# Fitting two helices to a cellobiose-specific IIB protein

The surface covered by this 76-residue minibinder belongs to the cellobiose-specific IIB component of a Marinilactibacillus phosphotransferase system. It combines exposed methionines, a few polar and charged side chains, and stretches of accessible backbone. The starting binder lay across it with its second and third helices.

Target sequence: MSRKHILLICATGMSTNMLVSKMRKAAEKHKLEVNITAVSANDADARLISEEIDIILLGPQVRYMKSKFLKKVEEKQIEVHVIETKDYGMMNADKILLEVLNGTEKNTDE

Starting binder: SDEEILRAAEEMDRILDRVKRENNLTADQYVEAFIEMMRIFDRLVERYPDIDEADVRQFQQLLDDLIVAFVRKIGN

The structures and binding effects described here all came from prediction, and none was measured. Every mutation was made in the binder, and each design was compared with the best so far, the working design.

## Helix 3 along the target's Gly13 to Met18

The first design put tyrosine in place of both Glu53 and Asp64, and the model expected binding to fall sharply. Glu53 had only grazed the target's Asn42, but Asp64 had rested against Gly13 and hydrogen-bonded to the backbone of Met14 and Ser15, as well as the Ser15 side chain. Backbone amides suit a small carboxylate, which a bulky ring probably could not replace. The variant had no reliable docked structure to confirm this.

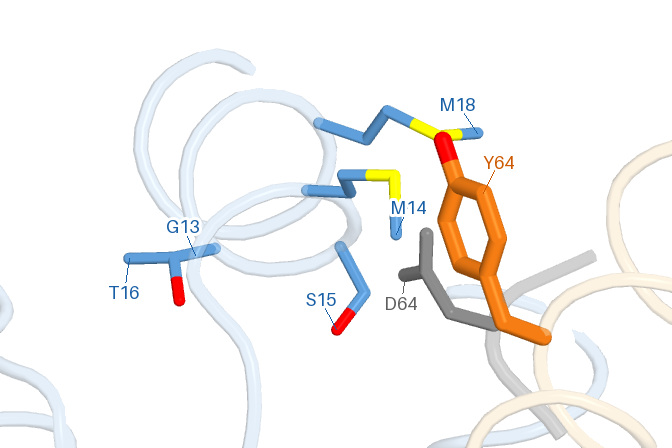
Tyrosine in place of Asp64 beside the target's Gly13, Met14 and Ser15, with the old side chain gray, the new one orange and target residues blue, as in all close-ups. Throughout, dashed lines are the polar contacts of just the one model drawn; only those that persist from model to model count as bonds in the text.

Phenylalanine in place of Asp64, with valine in place of Arg72, brought a large predicted loss in complex formation. Again the binder could not be placed with confidence. Arg72 had made no lasting contact, so suspicion fell on the phenylalanine, which has no polar group to take over the aspartate's hydrogen bonds.

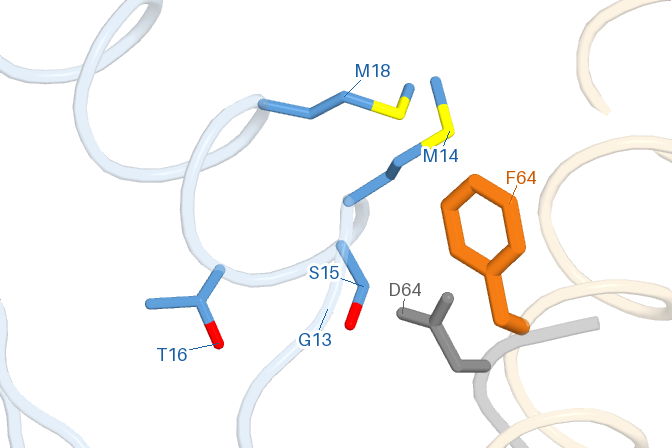
Phenylalanine in place of Asp64 near the target's Gly13, Met14 and Ser15.

With asparagine in place of Leu63 and serine in place of Val71, the modelled grip loosened. Asn63 still lay against the target's Gln61 and added a hydrogen bond, while the binder's Phe70 picked up Met90. Ser71, however, scarcely reached Met18, where valine had packed. The new polar contact may not have repaid the lost hydrophobic surface.

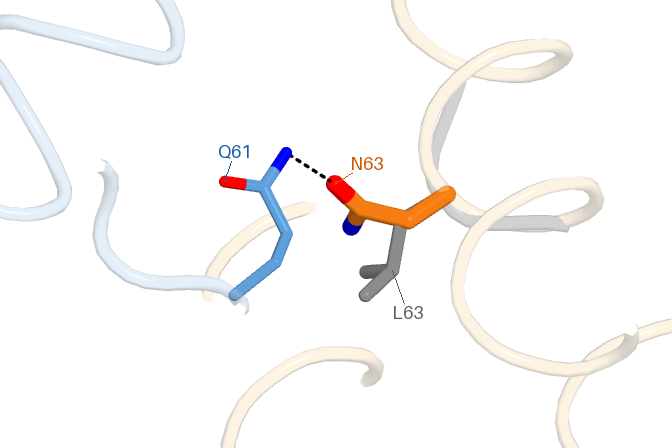
Asparagine in place of Leu63 next to the target's Gln61.

## Helix 2 across the target's Pro60 to Met90

The design with valine in place of Tyr30 and asparagine in place of Phe41 was predicted to be strongly affinity-lowering. Tyr30 had covered the target's Gly89 and Met90 and hydrogen-bonded to the Gly89 backbone, while Phe41 had lain against Gln61 and Tyr64. Two broad rings went at once, and no trustworthy complex emerged to show which mattered more.

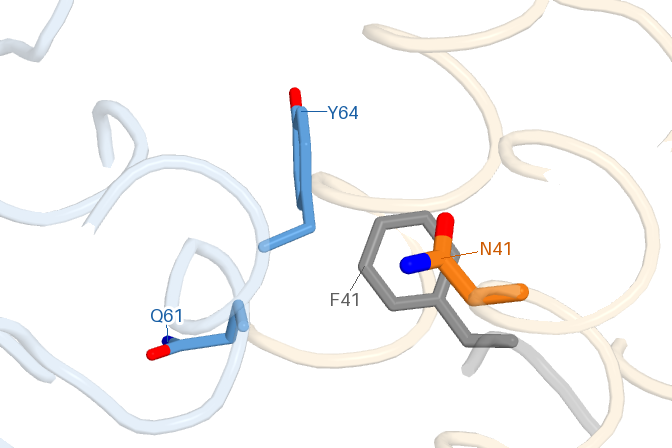
Asparagine in place of Phe41 by the target's Gln61 and Tyr64.

For lysine in place of Met38 and alanine in place of Val45, the model expected binding to drop steeply. Met38 had nestled among the target's Pro60, Gln61 and Thr85, and Val45 had met Tyr64. Lysine would bring a positive charge near the target's Arg63, and alanine offers little packing surface. Both explanations remained tentative, because the docking was uncertain.

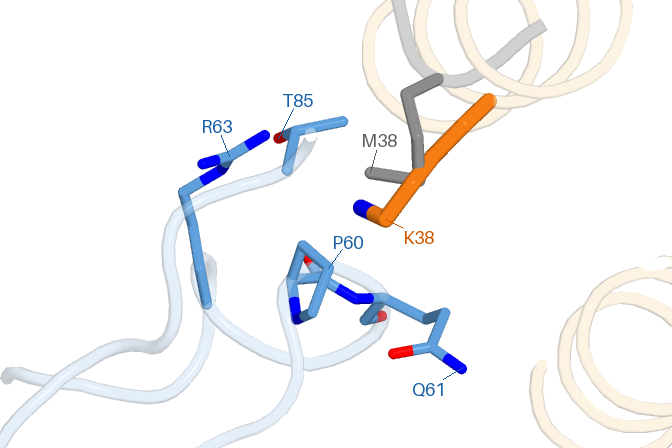
Lysine in place of Met38 near the target's Pro60, Gln61, Arg63 and Thr85, with the variant laid onto the earlier design's pose.

Glutamate in place of both Phe34 and Asp64 meant a heavy computed loss for the complex, with no dependable binding position. Phe34 had covered the target's Thr85, Tyr88 and Gly89, an uncharged patch likely to be a poor home for a carboxylate. Glu64 kept the aspartate's charge but may have been too long for its hydrogen bonds.

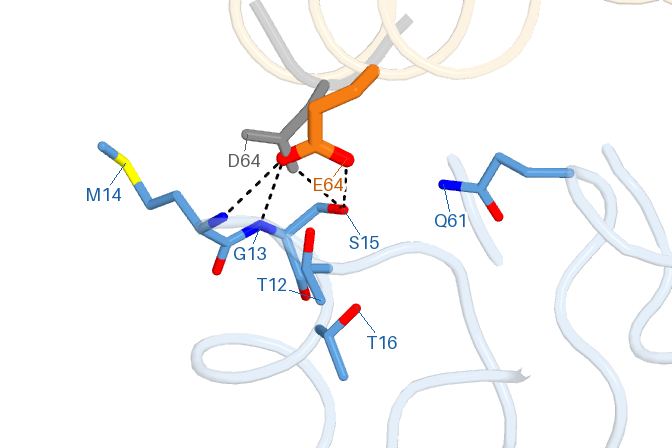
Glutamate in place of Asp64 beside the target's Gly13, Met14 and Ser15.

With glycine in place of Ala27 and leucine in place of Tyr30, the predicted hold weakened. Both original residues had touched the target's Met90, and neither replacement kept a steady contact. The hydrogen bond to Gly89 went too, as did the packing of the binder's Ile67 on Tyr88. Leucine apparently could not stand in for the ring, though glycine may also have unsettled the helix.

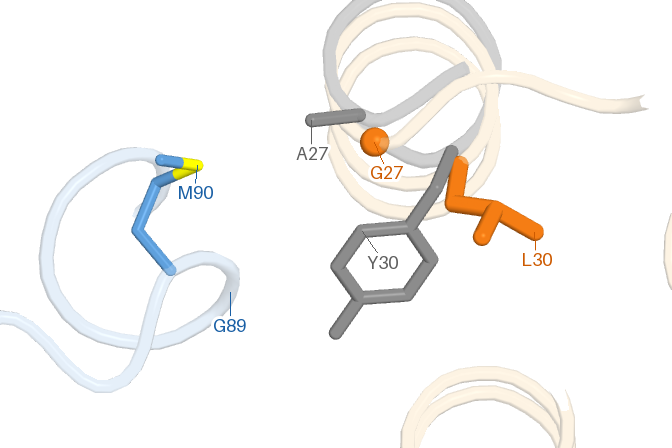
Leucine in place of Tyr30 and glycine in place of Ala27, facing the target's Gly89 and Met90.

Alanine in place of Val31, with phenylalanine in place of Met38, came out as affinity-lowering in the prediction. Phe38 met the same target residues as the methionine. Ala31 touched Lys86 instead of Met90, which also lost the binder's Ala27 but gained Phe70. Thinner cover over Met90 was one plausible cause, and an awkward fit for the rigid Phe38 was another.

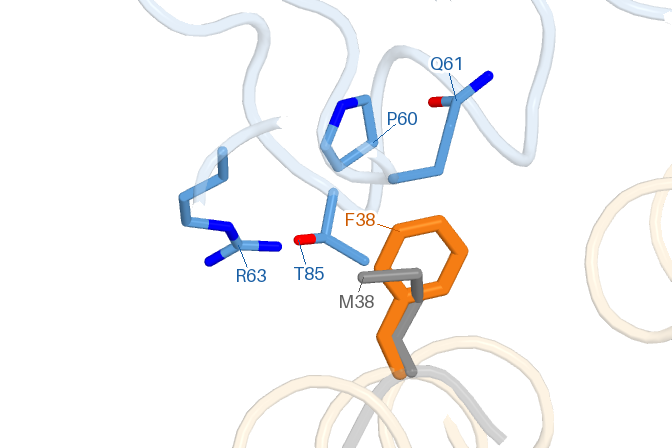
Phenylalanine in place of Met38 among the target's Pro60, Gln61, Arg63 and Thr85.

## Around the target's Tyr88, Gly89 and Met90

For proline in place of Asp52 and valine in place of Ile67, the model expected binding to stay about level. Position 52 sat in a loop, clear of the target either way. Val67 kept the target's Ser15 but no longer reached Tyr88, suggesting that this contact was dispensable. The starting sequence remained the working design.

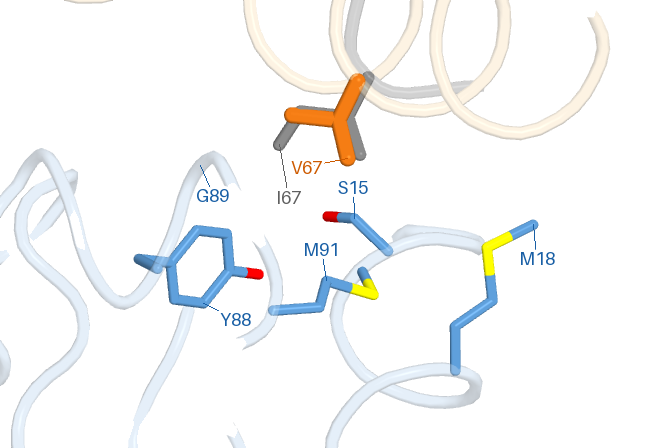
Valine in place of Ile67 near the target's Ser15 and Tyr88.

Leucine in place of both Val31 and Gly75 produced a predicted gain in complex formation. Valine had packed on the target's Met90 alone, whereas the longer Leu31 spanned Met90 and Lys86, whose side chain has a greasy stem. Leu75, in the binder's tail, brushed Met90 where glycine had offered nothing. The added hydrophobic contact probably outweighed Leu63 slipping off Gln61, and both leucines entered the working design.

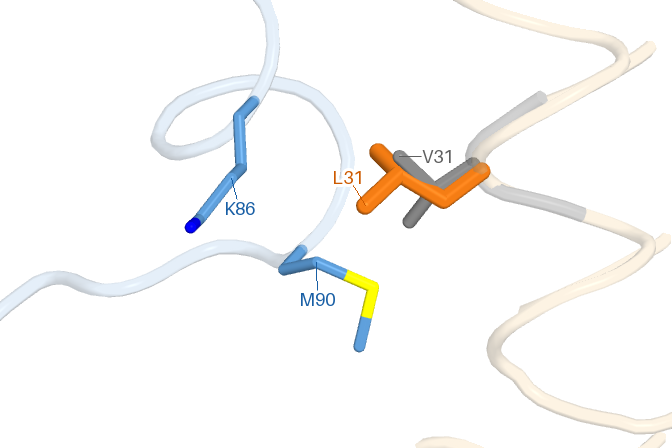
Leucine in place of Val31 beside the target's Lys86 and Met90.

With phenylalanine in place of Tyr30 and leucine in place of Val56, the computed grip slackened greatly. Phe30 still covered the target's Gly89 and Met90 but lacked the hydroxyl that had bonded to the backbone. Leu56 packed on Tyr64, which valine had hardly touched, and Leu63 regained Gln61. A loss despite this extra packing pointed to the hydrogen bond, although Leu56 could not be ruled out.

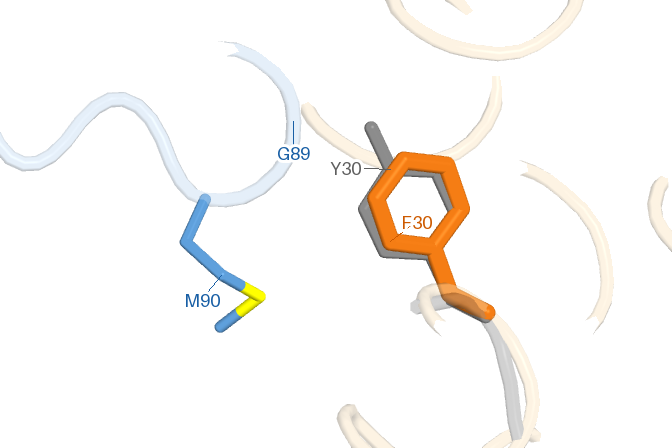
Phenylalanine in place of Tyr30 against the target's Gly89 and Met90.

The design with serine in place of Leu31 and asparagine in place of Asp42 was modelled as much lower in affinity. Small, polar Ser31 only skimmed the target's Lys86 and Met90. Neutral Asn42 gave up the aspartate's salt bridge to Arg63, leaving faint contact there and with Pro60. Either loss could have been costly.

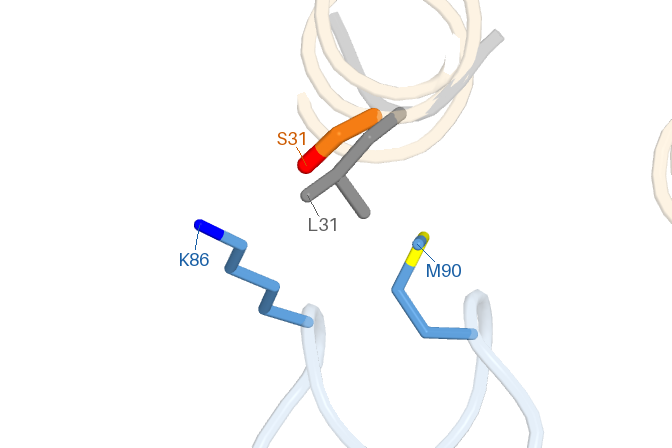
Serine in place of Leu31 near the target's Lys86 and Met90.

For asparagine in place of Phe34 and alanine in place of Leu75, the model expected far weaker binding. In the working design, Phe34 had packed on the target's Thr85 and Gly89, but Asn34 just grazed Thr85. Ala75 lost the light touch on Met90. Like the earlier glutamate, the asparagine suggested that position 34 needed a large nonpolar face.

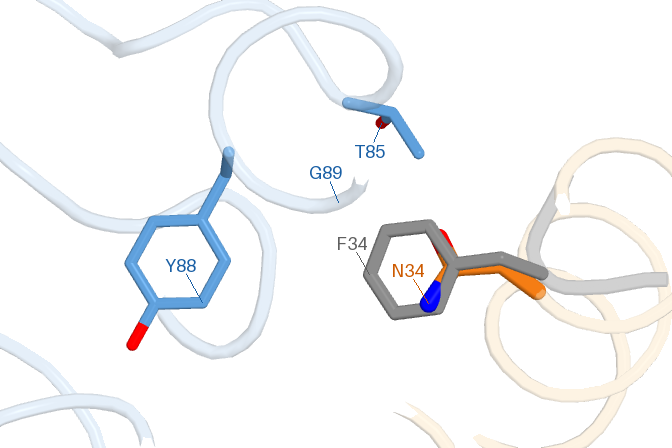
Asparagine in place of Phe34 by the target's Thr85, Tyr88 and Gly89.

Asparagine in place of Tyr30, with leucine in place of Gln60, caused a large predicted loss for the complex. Asn30 made no steady contact. Leu60 packed on the target's Ala11 and Gln61 but could not keep glutamine's hydrogen bond to the Gln61 backbone. Elsewhere, the binder's Leu63, Val68 and Phe70 gained packing while Met38 and Phe41 lost some. The new packing seemed a poor trade for two backbone hydrogen bonds.

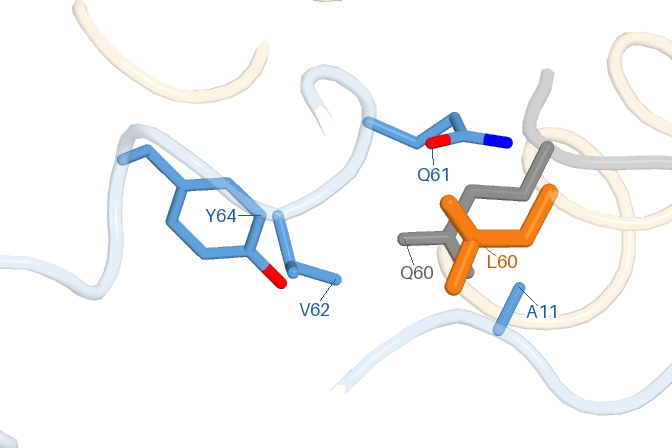
Leucine in place of Gln60 near the target's Ala11 and Gln61.

## The binder's C-terminal stretch beside the target's Met90

With threonine in place of Phe70 and arginine in place of Lys73, the modelled grip tightened. Phe70 had by then been packing on the target's Met90, yet neither Thr70 nor position 73, before or after, made steady contact. Leu75 now packed properly on Met90. Removing the ring may have made room for it, but the contacts did not fully explain the gain. Both mutations joined the working design.

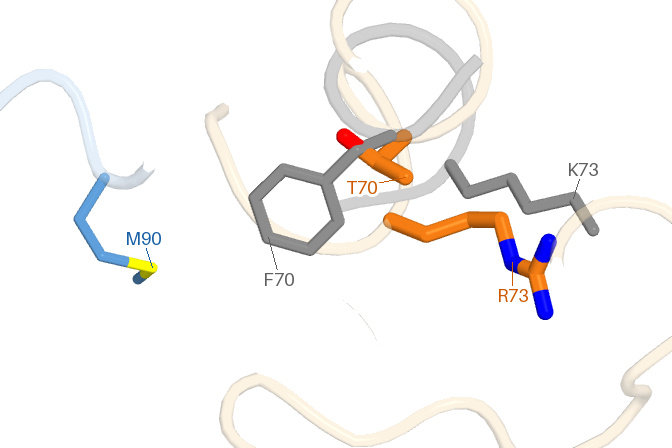
Threonine in place of Phe70 and arginine in place of Lys73, with the target's Met90.

Histidine in place of Ile74, with isoleucine in place of Leu75, was predicted to lower affinity greatly. His74 lost a slight touch on the target's Met90, while Ile75 still packed there. The binder's Leu63, Ile67 and Val68 gained contacts, but Tyr30 lost its hydrogen bond and its packing on Gly89 and Met90. That indirect disruption was the likeliest cause, though it could not be pinned on either mutation.

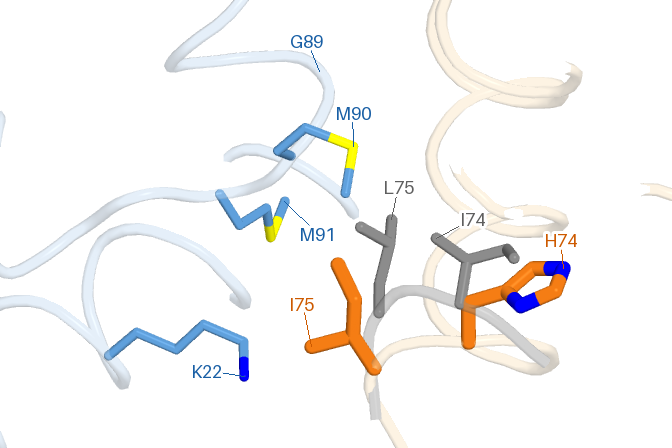
Isoleucine in place of Leu75 and histidine in place of Ile74, near the target's Gly89 and Met90.

## The whole interface

The best design carried leucine in place of Val31 and Gly75, threonine in place of Phe70 and arginine in place of Lys73. It was predicted to bind far better than the start, with a confidently modelled interface.

Final binder: SDEEILRAAEEMDRILDRVKRENNLTADQYLEAFIEMMRIFDRLVERYPDIDEADVRQFQQLLDDLIVATVRRILN

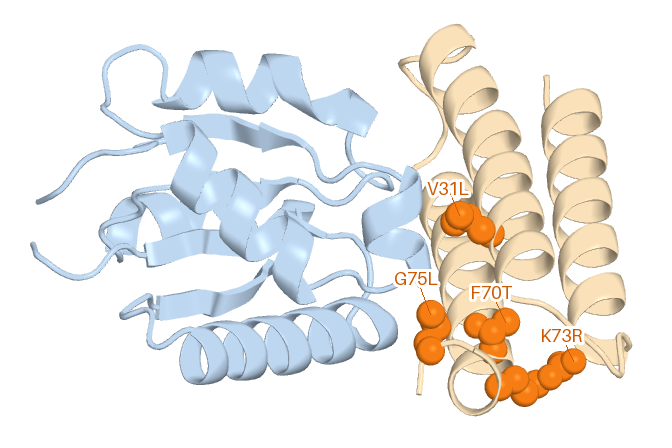
The final complex, with the target pale blue, the binder pale orange and the side chains that differ from the start as orange spheres.

Mutations always came in pairs, so lessons about single positions are inferences. The predictions favored a binder that met the target's exposed backbone with specific polar side chains: Tyr30 for Gly89, Gln60 for Gln61 and the short Asp64 for Ser15. They also favored an acidic Asp42 opposite the target's Arg63.

Around those anchors, the preferred side chains were hydrophobic. Leu31 and Leu75 flanked the target's Met90, Phe34 covered Thr85 and Gly89, and Met38 sat by Pro60. Phe41 and Val45 met Tyr64, while Val68 and Val71 met Met14 and Met18. Position 67 tolerated a smaller valine, and position 70 did not need its ring.

The predictions argued against bulky or longer residues at binder position 64, small or polar ones at 31 and 34, and a charge at 38. They also disfavored every design that cost position 30 its hydrogen bond, even when new packing appeared elsewhere.